Redesigning a minibinder against a Campylobacter protein

The target is the pyridoxamine 5'-phosphate oxidase putative domain-containing protein from an unclassified Campylobacter.

Target sequence: MHETIKHFIHKMRLLSLASIDDMTFNIKISSQTPLSVYVANAFYAFDEESLSLIIASDCNSKHVKLSLKYPNIAVNIAKDSKIALLKGVQIKAIFEKASEAQKKIYLKRFIFARFAKTDFYALKIVWAKFTDNQLSEKIYFP

Starting binder: DEIEELLAEAKKLLFDMIAEDPNSERTKVFGKEYMKLFDKYEKLKASGSDDEDVREDIIDMLNPLIFYAQMN

Predicted structure:
């Protein structure tokens, strides 16, 4: 992964997670029924070794239930630093349970979170696009 | 000032924790994290520097600290 992308991911602390949502349309109709999308925010730590974003979330939350069912998810990380300075990374990831090592990475970044009753998940990055409005070209992973 | 507002909110949460259990590990850890960020902001003000990266770091550390304190 390009150092510019890793630097941005390490600097930011909040992501938006988009999951396939079949719970909003709890009616089985024809194969033409559009699936919806559900969005949630989470604080994250970056596991550079596995290229994974580690989050804390309750196992009963809607975004966890949907992402365990449909593990191909999208992630956005953006810096809202005024119009001309907008930066962001768009991510395709696989939703997984976090390892004990990844839980420790999260709790090193968010020390007080150890007092919360929560579960931990890893969002393994498989594709990324970094955009910076001050640059003419985008940076991709792989 | 956004940092001063977040520090004031964190201070209120710390006083609530002290009132509930002043000697708990939870209260001690929160107080230590609060003082670290308070001191970082005081140093920024004393330097006379308007370093946006340092200001953003303080905000980005205060927000999750407050969030997890309010979960219970």
């Amino acid at each position: 992964m390009h150092e510019t992308i890793k630097h941005f991911i390490h600097k930011m602390r909040l992501l938006s997670l988009a999951s396939i949502d079949d719970m909003t349309f709890n009616i089985k109709i024809s194969s033409q029924t559009p699936l919806s999308v559900y969005v949630a925010n989470a604080f994250y730590a970056f596991d550079e070794e596995s290229l994974s974003l580690i989050i804390a979330s309750d196992c009963n939350s809607k975004h966890v239930k949907l992402s365990l069912k449909y593990p191909n998810i999208a992630v956005n990380i953006a810096k809202d630093s005024k119009i001309a300075l907008l930066k962001g990374v768009q991510i395709k990831a696989i939703f997984e349970k976090a390892s004990e090592a990844q839980k420790k990475i999260y709790l090193k970044r968010f020390i007080f979170a150890r007092f919360a009753k929560t579960d931990f998940y890893a969002l393994k990055i498989v594709w990324a696009k970094f955009t910076d409005n001050q640059l003419s070209e985008k940076i991709y992973f792989p | 000032d956004e940092i001063e507002e977040l520090l004031a909110e964190a201070k209120k949460l710390l006083f609530d924790m002290i009132a509930e259990d002043p000697n708990s590990e939870r209260t001690k850890v929160f107080g230590k994290e609060y003082m670290k960020l308070f001191d970082k902001y005081e140093k920024l003000k004393a330097s006379g520097s308007d370093d946006e990266d340092v200001r953003e770091d303080i905000i980005d550390m205060l927000n999750p600290l407050i969030f997890y304190a309010q979960m219970n």

All structures and effects described here are computed predictions of the binding interface, not measurements.

The first trial makes V29->A, and the binder is predicted to grip the target more loosely than its parent sequence, the best design so far. Position 29, in the binder's second helix, touches the target's F115 as either residue. Alanine probably covers less of that aromatic ring, so the valine stays.

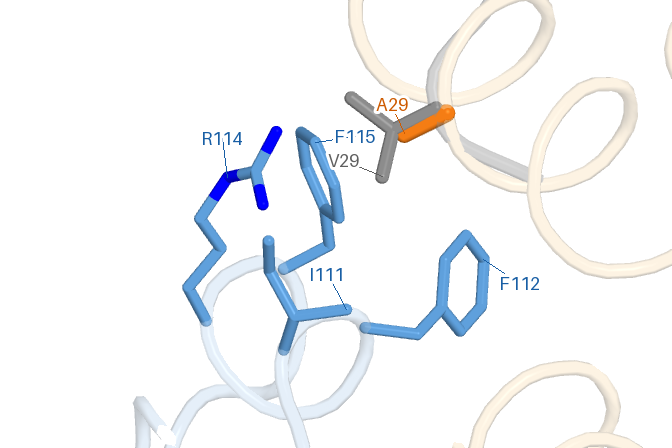
V29->A near target I111, F112, R114 and F115, with the old side chain gray, the new one orange and the target's residues blue. The close-ups each come from a single predicted structure, whose polar contacts are dashed; only those that persist from model to model count as bonds in the text.

Comparing E33->S + E56->A with the parent sequence, the predicted advantage goes to the parent. The binder's E33 rests against target I111, while its E56, in the third helix, forms a salt bridge with target K79. Neither short replacement keeps a steady contact, and either loss could be responsible.

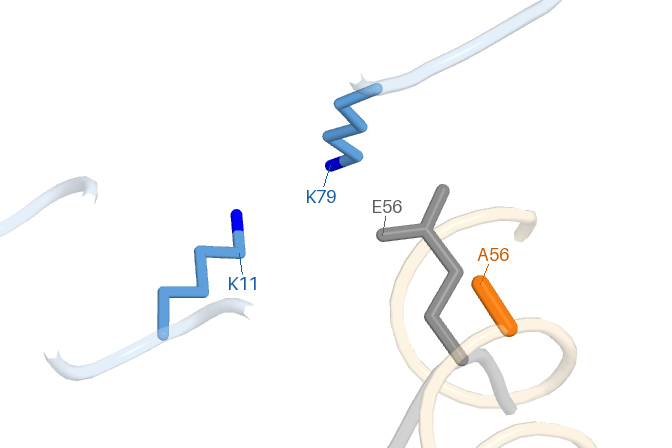
E56->A near target K11 and K79.

The L65->D + F67->M variant is predicted to bind far worse, with no reliable placement on the target. In the parent sequence, these third-helix residues lie against target F112 and F43, respectively. Burying aspartate's charge beside a phenylalanine is a plausible cost, though the methionine is not tested separately.

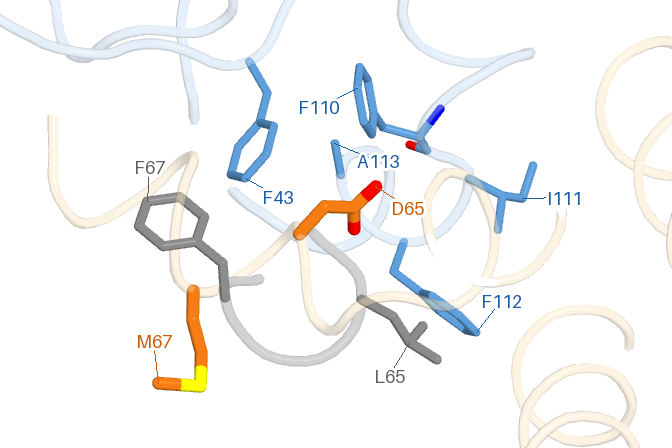
L65->D + F67->M near target F43, F110, F112 and A113.

With E25->F + R26->Y, the modelled grip is much looser and the binding position becomes uncertain. The binder's E25 normally pairs with target R114 and touches F115, while its R26 lies along target F112 and F115. The new rings give up the salt bridge and may fit less readily than flexible chains.

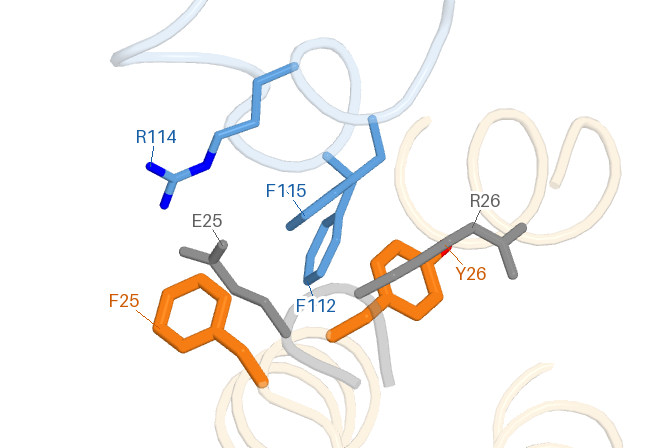
E25->F + R26->Y near target F112, R114 and F115.

For R26->K + E33->A + M71->L, the prediction strongly favors the parent sequence. Lysine keeps arginine's partners, but alanine lets go of target I111. In the binder's terminal loop, leucine only grazes target A116, which methionine packed against, and binder Y68 loses A116 too. These losses may add up.

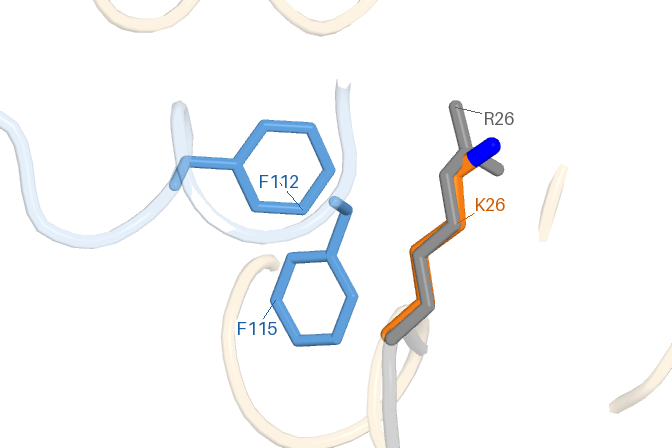
R26->K near target F112 and F115.

The M35->D + Y68->H variant is predicted to bind better, and becomes the parent sequence. Histidine, in the third helix, keeps tyrosine's hydrogen bond to target Y106 and its contact with A113, while trading packing on F112 and A116 for Y106 and F110. Binder N63 and M71 pick up target F43 and T118, although binder D53 loses its salt bridge to target K11. The smaller ring may seat better, but position 35 could contribute despite having no steady target contact.

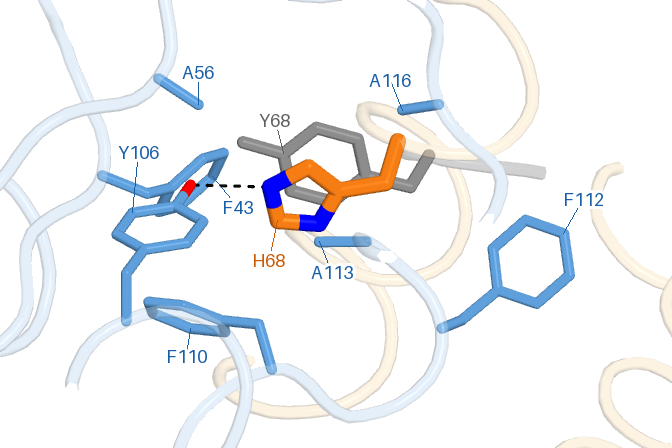
Y68->H among target F43, Y106, F110, F112, A113 and A116.

After E52->W + E56->D + D60->G, the expected grip is about as tight as before, so the parent sequence stays. In the third helix, tryptophan replaces a salt bridge to target K82 with packing, and aspartate keeps the bridge to target K79. Position 60 still only brushes target R13, which gains a salt bridge from binder D57. Gains and losses may cancel.

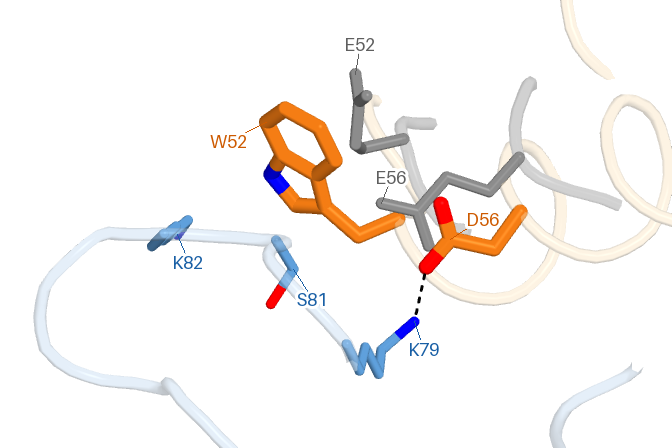
E52->W + E56->D near target K79, S81 and K82.

Setting R26->E + D60->N + H68->N against the parent sequence gives the parent a large predicted advantage. The variant has no dependable bound arrangement to inspect. It puts a negative charge where arginine lay on target F112 and F115, and removes the ring nestled against target Y106 and F110. Both look costlier than altering position 60's slight contact, but none is isolated.

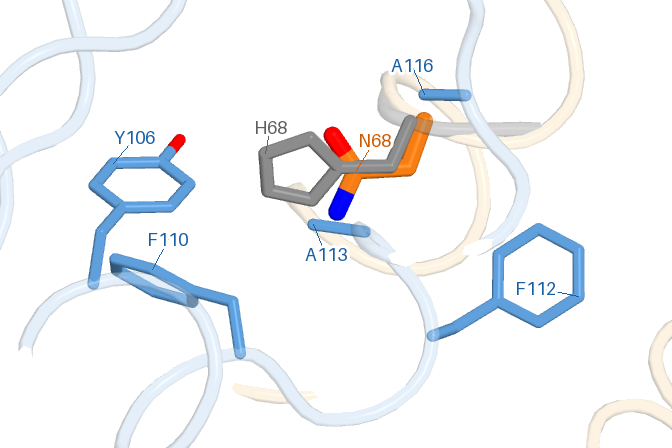
H68->N near target Y106, F110, F112 and A113, with the variant laid onto the earlier design's pose.

The E56->D + N63->S variant is predicted to bind about as well, and is not kept. Aspartate again reaches target K79, and serine, also in the third helix, touches target F43 as asparagine did. Both contacts seem to tolerate a shorter side chain.

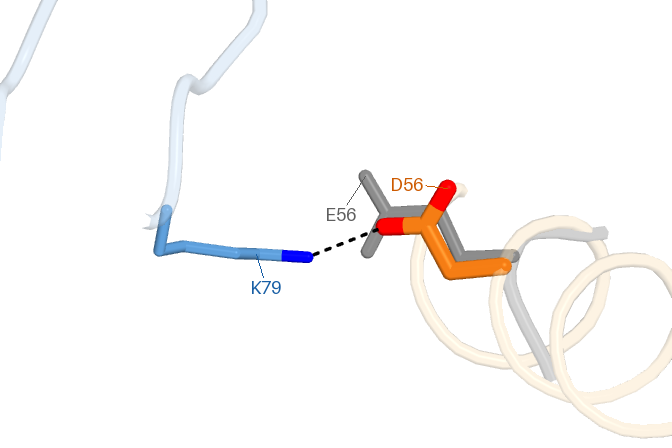
E56->D beside target K79.

Once L37->I + D60->N + P64->A are made, the modelled grip tightens, and all three carry forward. Asparagine packs against target R13, which aspartate only skimmed. Alanine keeps proline's contacts with target F43 and F110 while restoring a backbone NH, which may steady the third helix. Position 37 has no steady target contact either way. Binder V29, E33 and D53 gain packing on target F112, I111 and K11, respectively, while binder M17 leaves F112. No one substitution can take the credit.

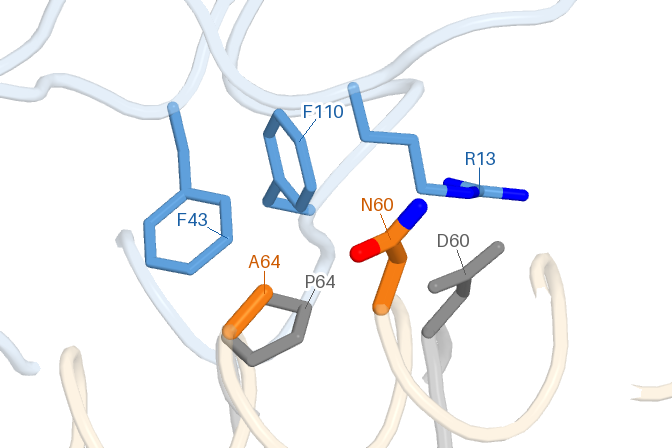
D60->N + P64->A near target R13, F43 and F110.

Between R26->Q + E56->W + F67->M and the parent sequence, the prediction is a tie, and the parent stays. Glutamine still lies along target F112 and F115, so a positive charge seems unnecessary there, and methionine still covers target F43. Tryptophan exchanges the salt bridge to target K79 for packing on M12 and D80. Binder N60 gains target F43, while binder M71 loses target T118.

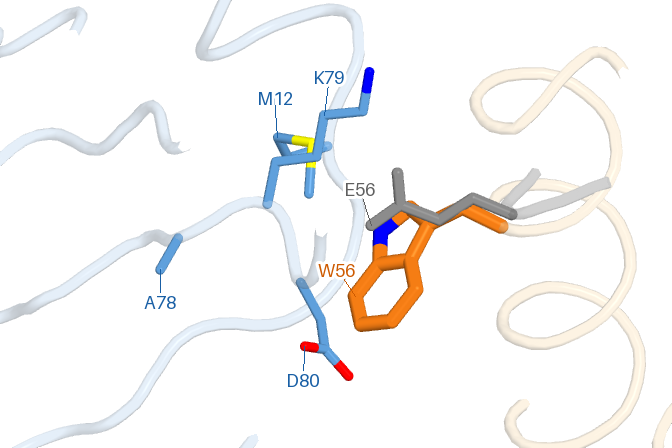
E56->W near target M12, A78, K79 and D80.

The E56->F + A64->M + M71->W variant is expected to bind far worse, and finds no convincing position. Since position 56 has just accepted tryptophan, suspicion falls on the other two. Methionine may crowd target F43 and F110. Tryptophan may unsettle the binder's tail, where M71 touches target A116 and T118 and makes a backbone hydrogen bond with K117.

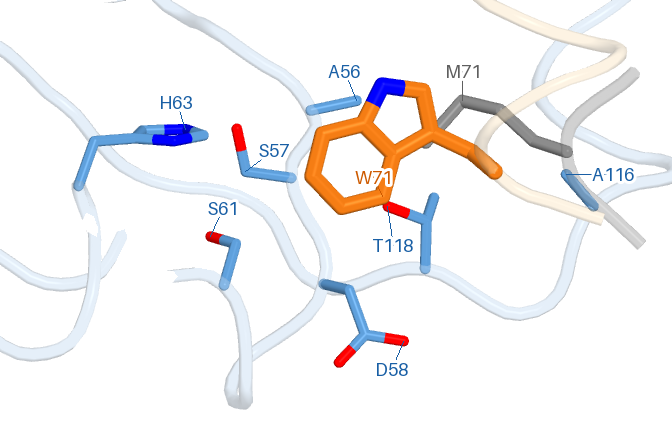
M71->W near target A56, S57, D58, A116 and T118.

With E20->A, the predicted grip is essentially unchanged, and the substitution is dropped. This first-helix position makes no steady target contact as either residue, which probably explains the indifference.

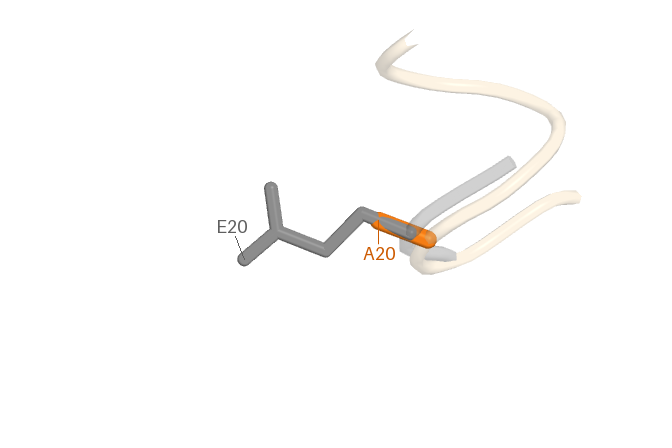
E20->A, with no target residue close enough to be drawn.

For V29->Y + D57->Q + H68->I, the computed advantage lies heavily with the parent sequence, and the variant's placement is unreliable. Tyrosine may be too large where valine meets target F112 and F115. Glutamine cannot keep the salt bridge to target R13, and isoleucine's side chain cannot hydrogen bond to target Y106. Any of these could matter.

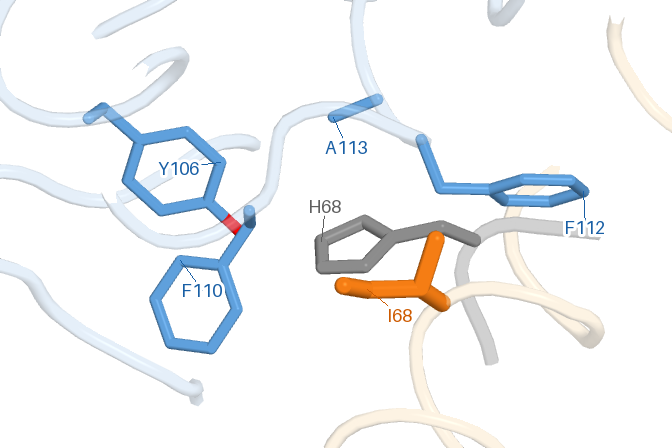
H68->I near target Y106, F110, F112 and A113.

The E33->A + E52->K + D57->E variant is predicted to bind much worse. Alanine again loses target I111, and position 52 has no steady partner in either design. Glutamate fails to keep the salt bridge to target R13 despite having aspartate's charge, suggesting that geometry matters too. Binder D53, M61 and N63 also lose their packing on target K11, R13 and F43, respectively.

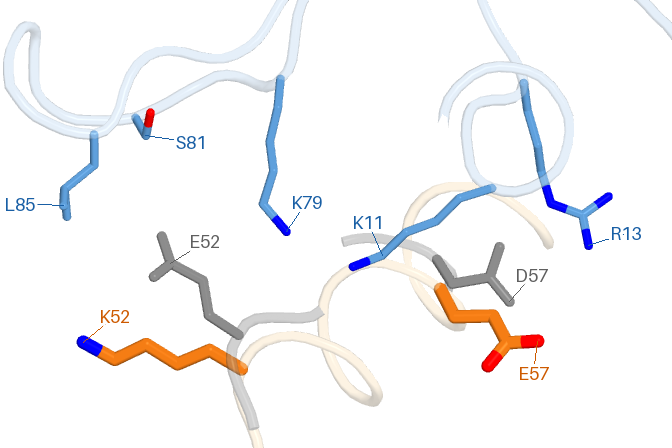
E52->K + D57->E near target K11, R13, K79 and S81.

Once F30->M + D57->N are made, the expected grip is far looser. Methionine, in the second helix, still touches target F112, and binder M17 regains it. Neutral asparagine, however, only grazes target R13, and binder E33, D53 and M61 lose their packing on target I111, K11 and R13. The broken salt bridge is a likely cause, though the missing aromatic ring may share the blame.

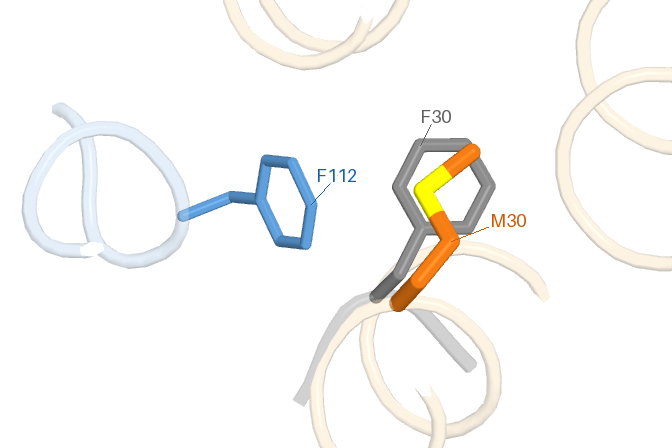
F30->M beside target F112.

Comparing M61->L with the parent sequence, the predicted advantage goes to the variant, which becomes the new parent. Both residues pack against target R13 from the third helix, and binder M71 now also reaches target S57. The contacts explain little, but less flexible leucine may sit more steadily against the arginine's hydrocarbon stem.

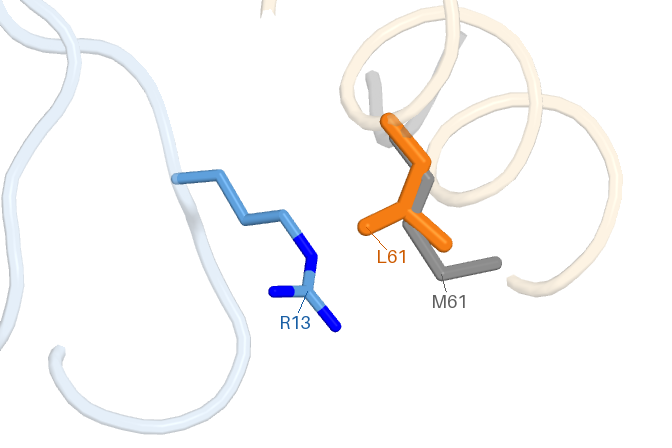
M61->L beside target R13.

The A64->R variant is predicted to bind far worse, with no trustworthy pose, and is discarded. Alanine fits against target F43 and F110, where a long, charged side chain probably lacks room and may be repelled by nearby target R13.

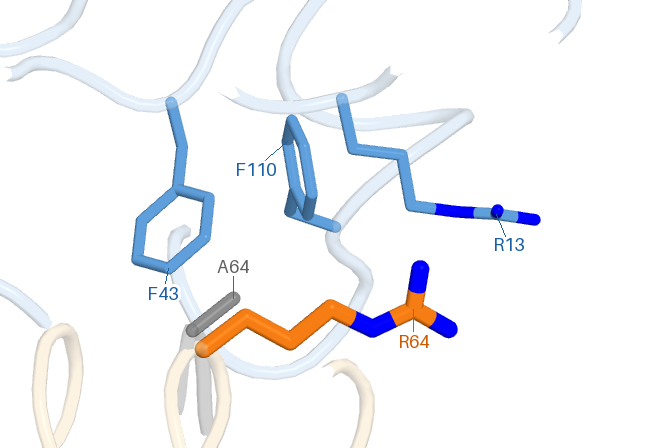
A64->R near target R13, F43 and F110.

The best design overall carries M35->D + L37->I + D60->N + M61->L + P64->A + Y68->H. Its interface is confidently modelled, and it is predicted to bind far better than the starting binder.

Final binder: DEIEELLAEAKKLLFDMIAEDPNSERTKVFGKEYDKIFDKYEKLKASGSDDEDVREDIINLLNALIFHAQMN

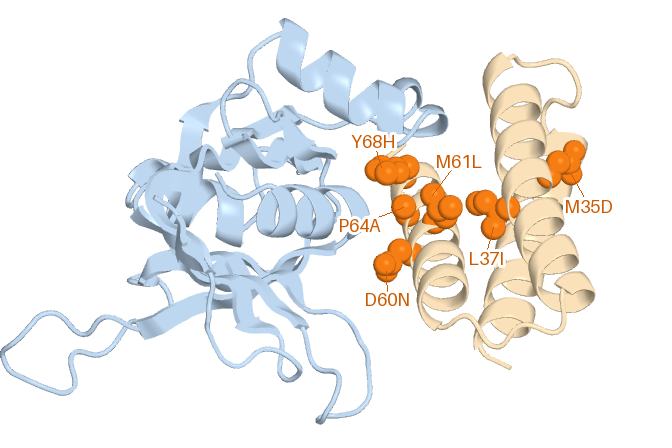
The final complex, with the target pale blue, the binder pale orange and side chains that differ from the start as orange spheres.

The predictions favor a binder that covers the target's aromatic patch with well-fitted side chains. From the second helix, valine at 29 and phenylalanine at 30 meet target F112, with valine also covering F115, helped by a long arginine or glutamine at 26. From the third, leucine at 65 meets target F112, phenylalanine or methionine at 67 covers F43, and a compact alanine at 64 fits against F43 and F110. Histidine at 68 supplies both a ring and a hydrogen bond for target Y106, and methionine at 71 reaches target A116 and T118.

Around that patch, the models favor acids facing the target's basic residues, especially binder D57 at target R13, supported by N60 and L61. Binder E25 pairs with target R114, D53 with K11 and K79, and E56 with K79, though position 56 is more forgiving. The predictions argue against shrinking the binder's V29 or putting arginine at 64. More tentatively, since these changes came in groups, they discourage replacing its D57, shortening E33, putting a charge at 65, or removing the ring at 68.